Researcher: The target is Fe2+ transport system protein A from Cyanobacteriota: MNALSTVKIGQPQTVVCLQTQDDAILQKLMAFGILPGSNLVLEQRFPSYIIMVGRTRTALDRETAQTIFVESR

The starting binder is a nanobody, numbered sequentially along its chain: QVQLQESGGGLVQAGDSLRLSCAASGRTSNIKAMGWFRQAPGKEREFVAASFKKEIYADSVKGRFTISRNNAKNTVYLQMNSLKPEDTAVYYCVAIITLLSTSTGTLFAVVYWGQGTQVTVSS

Predicted complex (target, then binder):
């Protein structure tokens, strides 16, 4: 599994784990539908993380994005 | 380690109310949060509501649905009022726990899913 920050832009990914116990981060990720098993694509990492989840683009701050670990599809 | 049993689904008419229940068993002392997702035919699974320290809701259900807990029964409820045909879906209970990874020494979230309960809202 790889940190989201290290993956190829445009490469389909599946979330394998979330490395956090912070309630605020978990609430945010859950509301965006980002949980183990979710499919996503990294579209931008600078100046902020933009990911595609389903048909929705979501902007994540660095702290939140750093908790997401994925595996290529 | 956590088993989830949903109940309360069924067929109702638009405007009706329905209450879903999800009972957790197993290692329930580790549960950080419980909540609900739903999936309609041909659509992606979507967030509905969750109970952390506070309650959060998807915009599409805010003001109509209420999540609550009974601590003595380790049970979460979803009260669904003013139901619409677009609320038709399989509703899944979820539980979130955090675990320590023995390989990395870090904390990570684990999600348990129930098997789902069908809610059908006819017009």
């Amino acid at each position: 599994m790889n940190a989201l920050s290290t993956v190829k832009i445009g490469q389909p990914q599946t979330v394998v784990c979330l490395q956090t116990q912070d309630d605020a981060i978990l609430q945010k990720l859950m509301a965006f539908g980002i949980l183990p098993g979710s499919n996503l694509v990294l579209e931008q990492r600078f100046p902020s993380y933009i990911i595609m989840v389903g048909r929705t683009r979501t902007a994540l701050d660095r702290e939140t994005a750093q908790t997401i670990f994925v595996e290529s599809r | 380690q956590v088993q989830l049993q949903e109940s309360g689904g069924g067929l109702v008419q638009a405007g009706d109310s329905l209450r879903l229940s999800c009972a957790a068993s197993g290692r329930t002392s580790n549960i950080k949060a419980m909540g609900w997702f739903r999936q309609a035919p041909g659509k992606e699974r979507e967030f509905v509501a969750a109970s952390f320290k506070k309650e959060i809701y998807a915009d599409s259900v805010k003001g109509r649905f209420t999540i609550s807990r009974n601590n003595a029964k380790n049970t979460v409820y979803l009260q669904m009022n003013s139901l619409k045909p677009e609320d038709t879906a399989v509703y899944y209970c979820v539980a979130i726990i955090t675990l320590l990874s023995t390989s990395t020494g870090t904390l990570f979230a684990v999600v348990y899913w129930g098997q789902g309960t069908q809610v059908t809202v006819s017009s």

Where do they meet?

Modeller: All structures and binding effects here are computed, and nothing has been measured. The site spans the target's strand residues C17 and L18, the loop from Q19 to Q21, a helix bearing D23, L26, Q27, M30 and A31, and nearby L35 and P36. The binder's framework and CDR2 cover the helix, while CDR3 runs along the strand and loop.

Researcher: The binder's F52, in CDR2, packs against the target's L26, Q27 and M30. Does F52W cost us anything in binding?

Modeller: Yes, predicted binding falls sharply. The variant has no reliable pose, so I can only infer that the larger ring fits poorly against the helix.

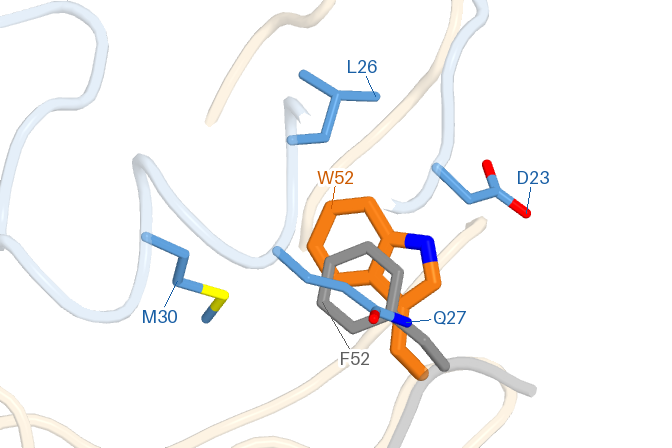
F52W beside the target's D23, L26, Q27 and M30, with the old side chain gray, the new one orange and target residues blue. Dashes in these pictures mark polar contacts in a single prediction; only those that persist from model to model count as bonds in the text.

Researcher: T106 in the binder's CDR3 only grazes the target's Q19. Where does T106I land relative to the working design?

Modeller: On par in the predictions. Isoleucine rests more fully on Q19, but covering a polar side chain probably earns little. We keep threonine.

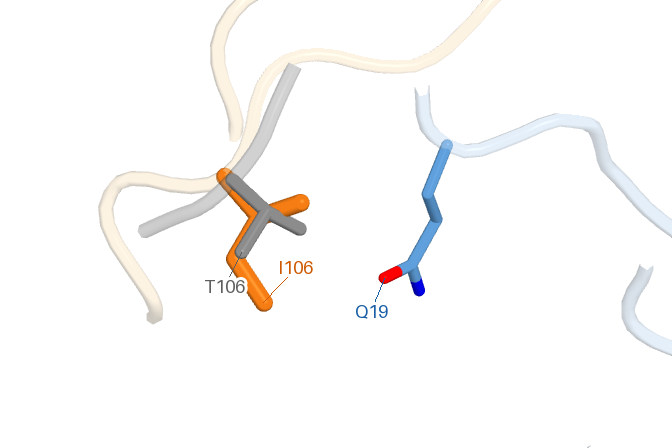
T106I beside the target's Q19.

Researcher: The binder's V94, at the base of CDR3, just brushes the target's M30. With V94L, would it hold on more firmly?

Modeller: No, about as firmly in the model, so valine stays. Leucine reaches M30, but several other binder residues already surround that methionine, perhaps leaving little to gain.

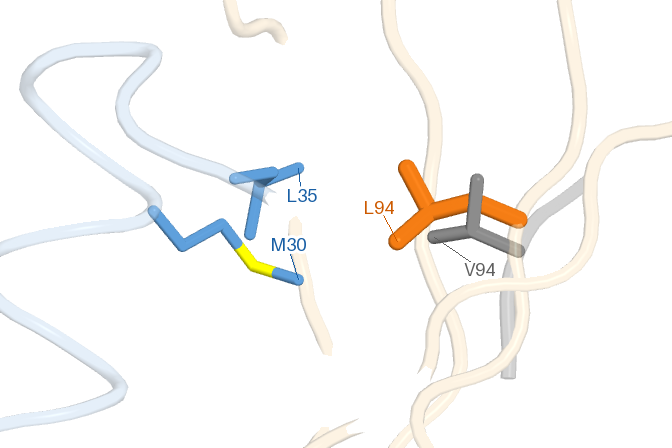
V94L with the target's M30 and L35.

Researcher: The binder's L107, in CDR3, lies against the target's Q21 and shares a backbone hydrogen bond with T20. What would you anticipate from L107E?

Modeller: Essentially no predicted change. Glutamate keeps both interactions, suggesting that a hydrophobic side chain is optional here. It is not adopted.

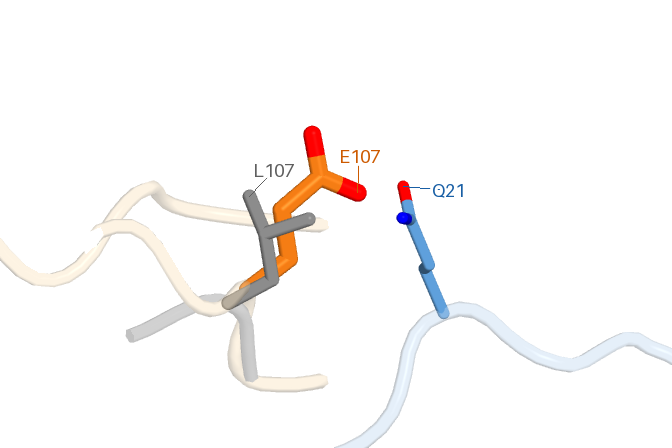
L107E next to the target's Q21.

Researcher: Back to the binder's T106 and its glancing contact with the target's Q19. Tell me whether T106E gains or loses affinity.

Modeller: Neither, by the prediction, and threonine remains. Glutamate packs on Q19 as isoleucine does. Such different side chains faring alike suggests a tolerant position.

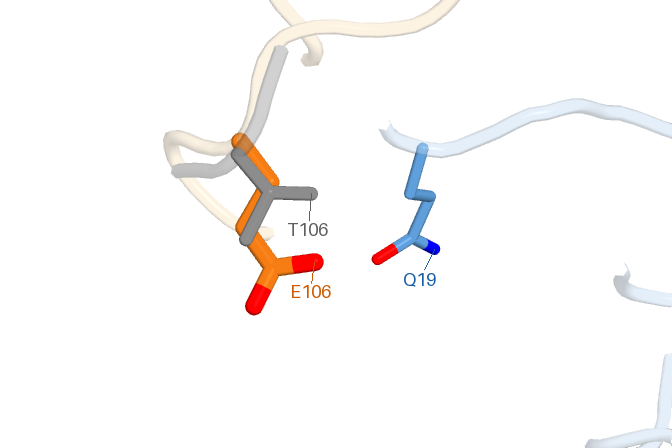
T106E alongside the target's Q19.

Researcher: Is the effect of F52Y, on the binder's ring that covers the target's L26, Q27 and M30, positive, negative or null?

Modeller: Negative for predicted affinity, and the pose becomes uncertain. Tyrosine adds only a hydroxyl, so this spot may have little tolerance for extra length or polarity.

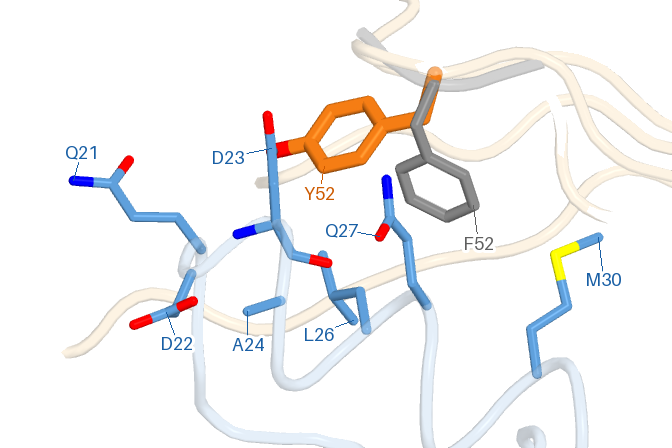
F52Y laid onto the earlier design's pose, near the target's D23, L26, Q27 and M30.

Researcher: F52S puts a small side chain in place of that same ring on the target's helix. Does it cost us binding?

Modeller: Yes, the model has binding weaken, with no dependable placement. Serine presumably leaves L26 and M30 less covered, so shrinking the residue is no remedy. Phenylalanine stays.

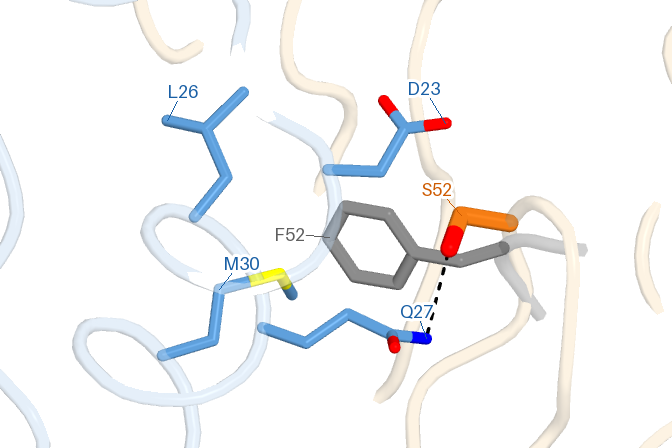
F52S facing the target's D23, L26, Q27 and M30.

Researcher: The binder's K32, in CDR1, forms a salt bridge with the target's D23, hydrogen-bonds to the Q21 backbone and touches Q21 and L26. Where does K32T land?

Modeller: Below the working design in predicted binding, without a settled pose. Threonine is short and uncharged, so it probably cannot replace lysine's polar links.

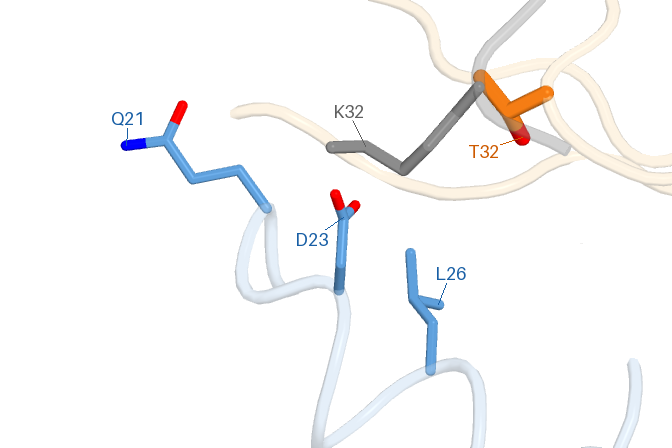
K32T with the target's Q21, D23 and L26.

Researcher: V110 in the binder's CDR3 has no lasting contact with the target. Would V110T make it hold more firmly?

Modeller: Yes, more firmly, the model predicts, and V110T enters the working design. Threonine only skims the target's P36, which hardly explains the gain. A polar group may suit this position better while preserving valine's branched shape.

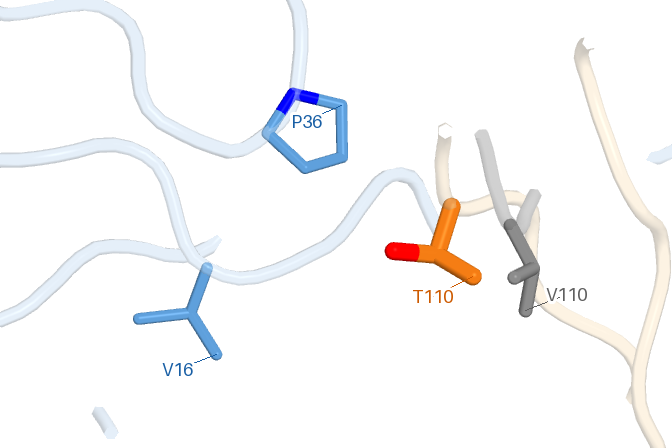
V110T near the target's V16 and P36.

Researcher: With T110 in place, what would you anticipate from K32T, replacing the binder's lysine that pairs with the target's D23?

Modeller: A steep decline in predicted binding, again with no trustworthy pose. T110 evidently does not compensate for losing the lysine, which we retain.

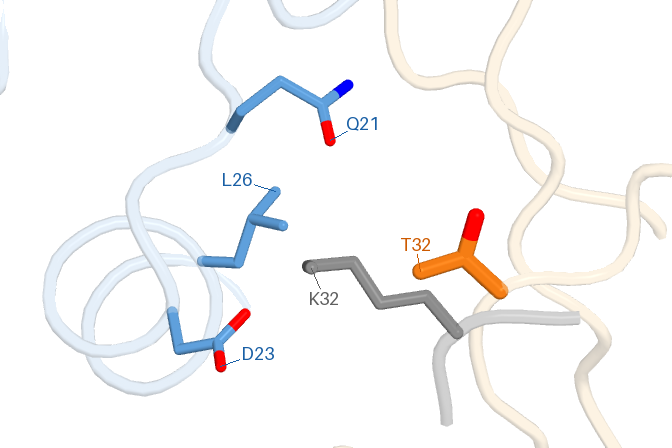
K32T beside the target's Q21, D23 and L26.

Researcher: The binder's A109, in CDR3, makes a backbone hydrogen bond with the target's L18. Does A109L gain or lose affinity?

Modeller: It loses a great deal of predicted affinity. Leucine keeps that bond and touches the target's L26, while the binder's K53 gains a salt bridge to D23. However, the binder's K32 loses its bond to Q21, F37 leaves M30 and W113 leaves L35. The added bulk seems to shift the whole binder.

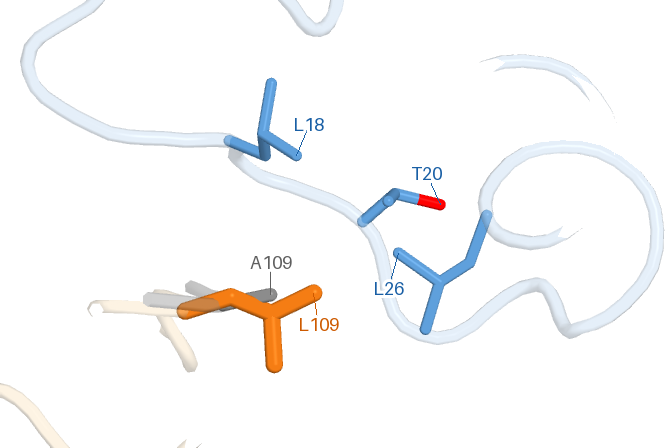
A109L among the target's L18, T20 and L26.

Researcher: The binder's F52 now touches the target's D23 as well as L26, Q27 and M30. Is F52R positive, negative or null?

Modeller: Strongly negative in the prediction, and no pose is convincing. Arginine could in principle pair with D23, but a flexible, charged chain is probably a poor substitute for a flat, nonpolar ring over L26 and M30.

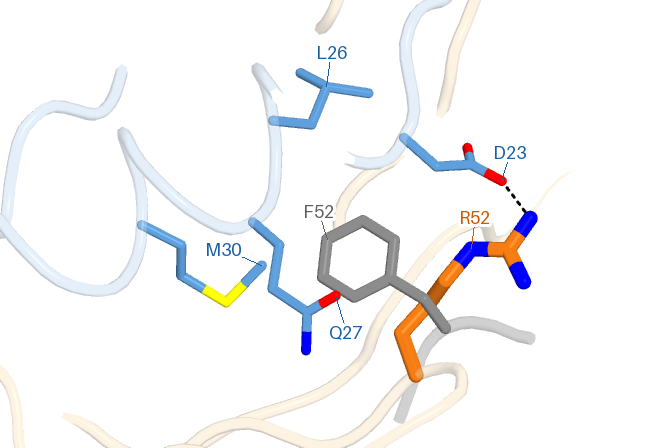
F52R with the target's D23, L26, Q27 and M30.

Researcher: F108 in the binder's CDR3 rests on the target's C17 and Q19. Does F108Y cost us anything?

Modeller: No, it gains predicted binding and joins T110 in the working design. Tyrosine stays on C17, while the Q19 contact drops away, so the contacts don't account for the improvement. The hydroxyl might suit a partly exposed ring.

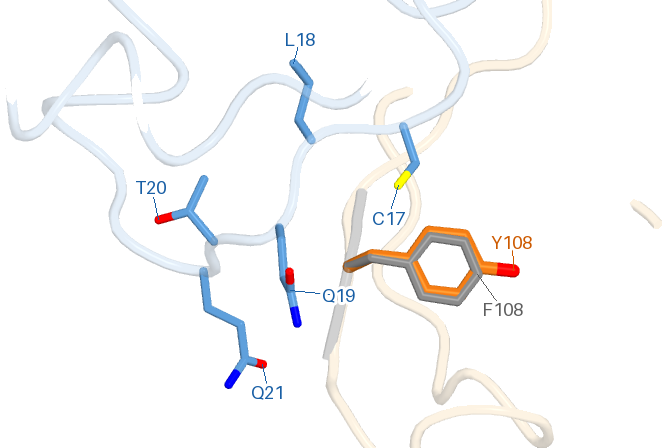
F108Y along the target's stretch from C17 to Q21.

Researcher: The binder's A109 now touches the target's L26 besides bonding to L18. Where does A109L land in this setting?

Modeller: Far below the working design, as modelled. Leucine keeps both interactions, the binder's K53 engages D23, and Y108 meets Q19. But the binder's K32 comes away from Q21 and F37 from M30, again suggesting crowding. Alanine stays.

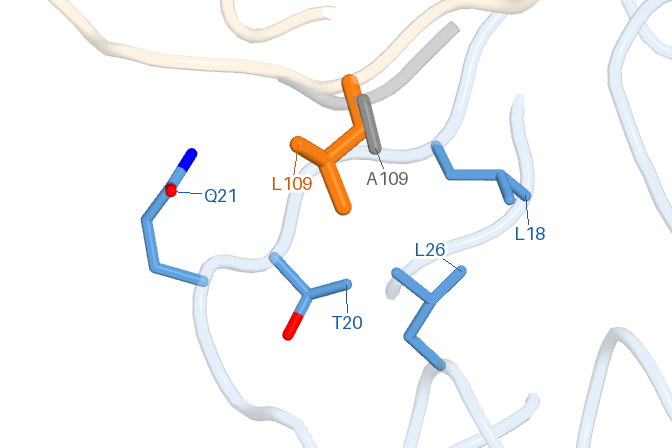
A109L amid the target's L18, T20, Q21 and L26.

Researcher: At this stage the binder's L107 simply leans on the target's Q21. Would L107P give a firmer hold?

Modeller: Yes, a firmer predicted hold, and we carry it forward. Proline keeps the Q21 contact and restores the backbone bond to the target's T20, necessarily through its carbonyl. The binder's Y108 regains Q19, although its T106 and E44 lose hydrogen bonds to the target's Q19 and R55 backbone, respectively. Since glutamate here changed little, the benefit may come from proline stiffening CDR3 in a suitable shape.

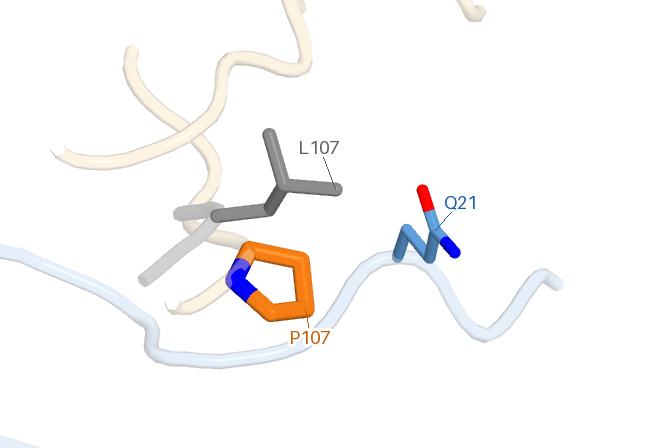
L107P against the target's Q21.

Researcher: With P107 present, the binder's A109 still bonds to the target's L18 and touches L26. What do you anticipate from A109L?

Modeller: A large computed decline. Leucine keeps those interactions and also packs on L18, and the binder's K53 again pairs with D23. Yet the binder's F37 leaves the target's M30, as in every A109L variant. Local contacts apparently come at the expense of the overall fit.

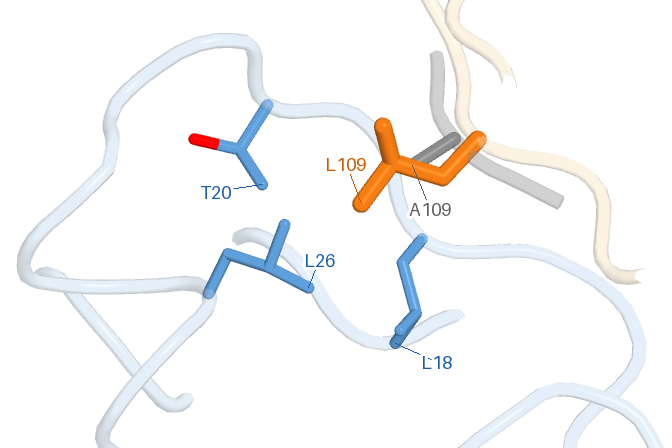
A109L with the target's L18, T20 and L26.

Researcher: The binder's K32 still links to the target's D23 and Q21 backbone and lies on L26. Does K32S gain or lose affinity?

Modeller: It loses affinity in the model. Serine retains only a faint touch on L26, and the binder's E44 regaining its bond to the target's R55 does not make up for that. As with threonine, the missing reach and charge are the likely cause.

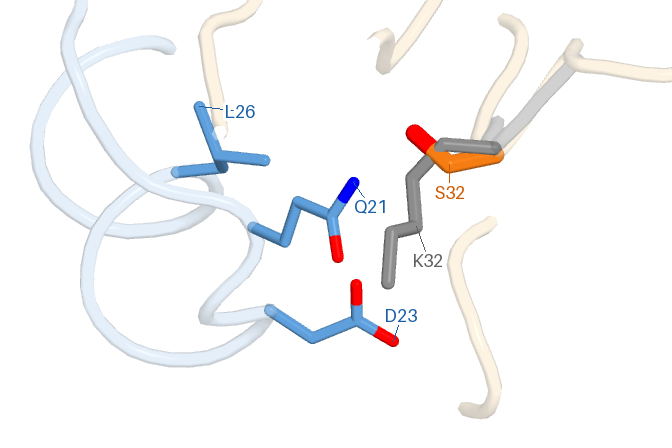
K32S near the target's Q21, D23 and L26.

Researcher: I96 in the binder's CDR3 sits against the target's M30. Is I96V positive, negative or null?

Modeller: Effectively null in the prediction, so isoleucine stays. Valine still meets M30, the binder's V94 joins in, and its E44 bonds to the target's R55 backbone. The surrounding residues seem able to absorb a small loss of volume.

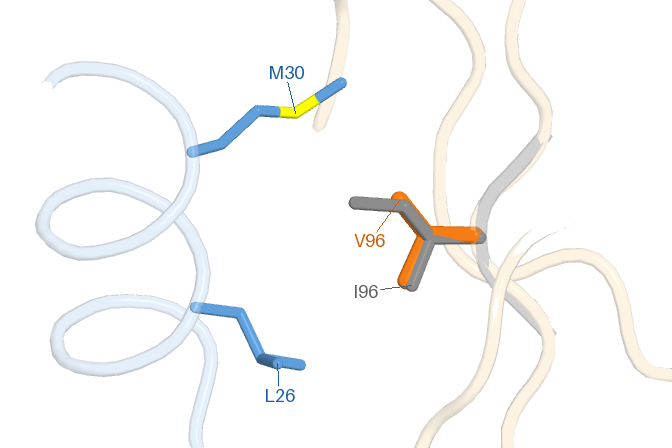
I96V beside the target's L26 and M30.

Researcher: Which design comes out best overall?

Modeller: L107P+F108Y+V110T, which is predicted to bind far better than the start and has a confidently modelled interface. Its sequence is: QVQLQESGGGLVQAGDSLRLSCAASGRTSNIKAMGWFRQAPGKEREFVAASFKKEIYADSVKGRFTISRNNAKNTVYLQMNSLKPEDTAVYYCVAIITLLSTSTGTPYATVYWGQGTQVTVSS

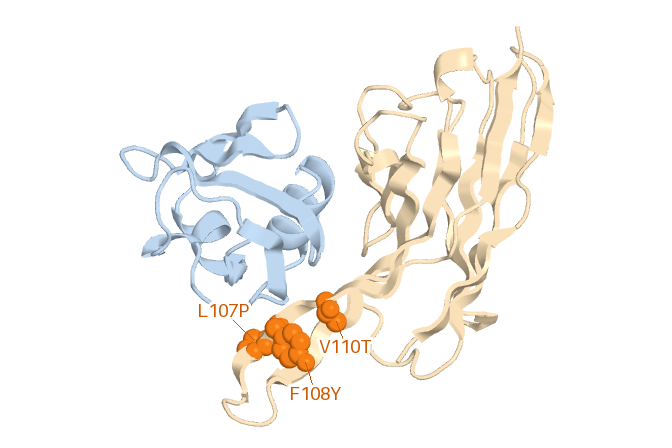
The final complex, with the target pale blue, the binder pale orange and the side chains that differ from the start as orange spheres.

Researcher: So what does this target want from a binder?

Modeller: The predictions favor a nonpolar cradle for the target's M30, formed by the binder's F37, F47, A50, F52 and I96, with V111 and W113 on the target's L35. Position 52 prefers phenylalanine to every alternative tried, and position 32 prefers a long, positive lysine reaching the target's D23 and Q21 backbone.

In CDR3, they favor backbone hydrogen bonds to the target's L18 and T20, with proline at 107, tyrosine at 108, a small alanine at 109 and threonine at 110. The binder's positions 94, 96 and 106 tolerate the replacements tried without a predicted gain. The predictions argue against replacing F52, shortening K32 or adding bulk at A109, even when that bulk creates new contacts.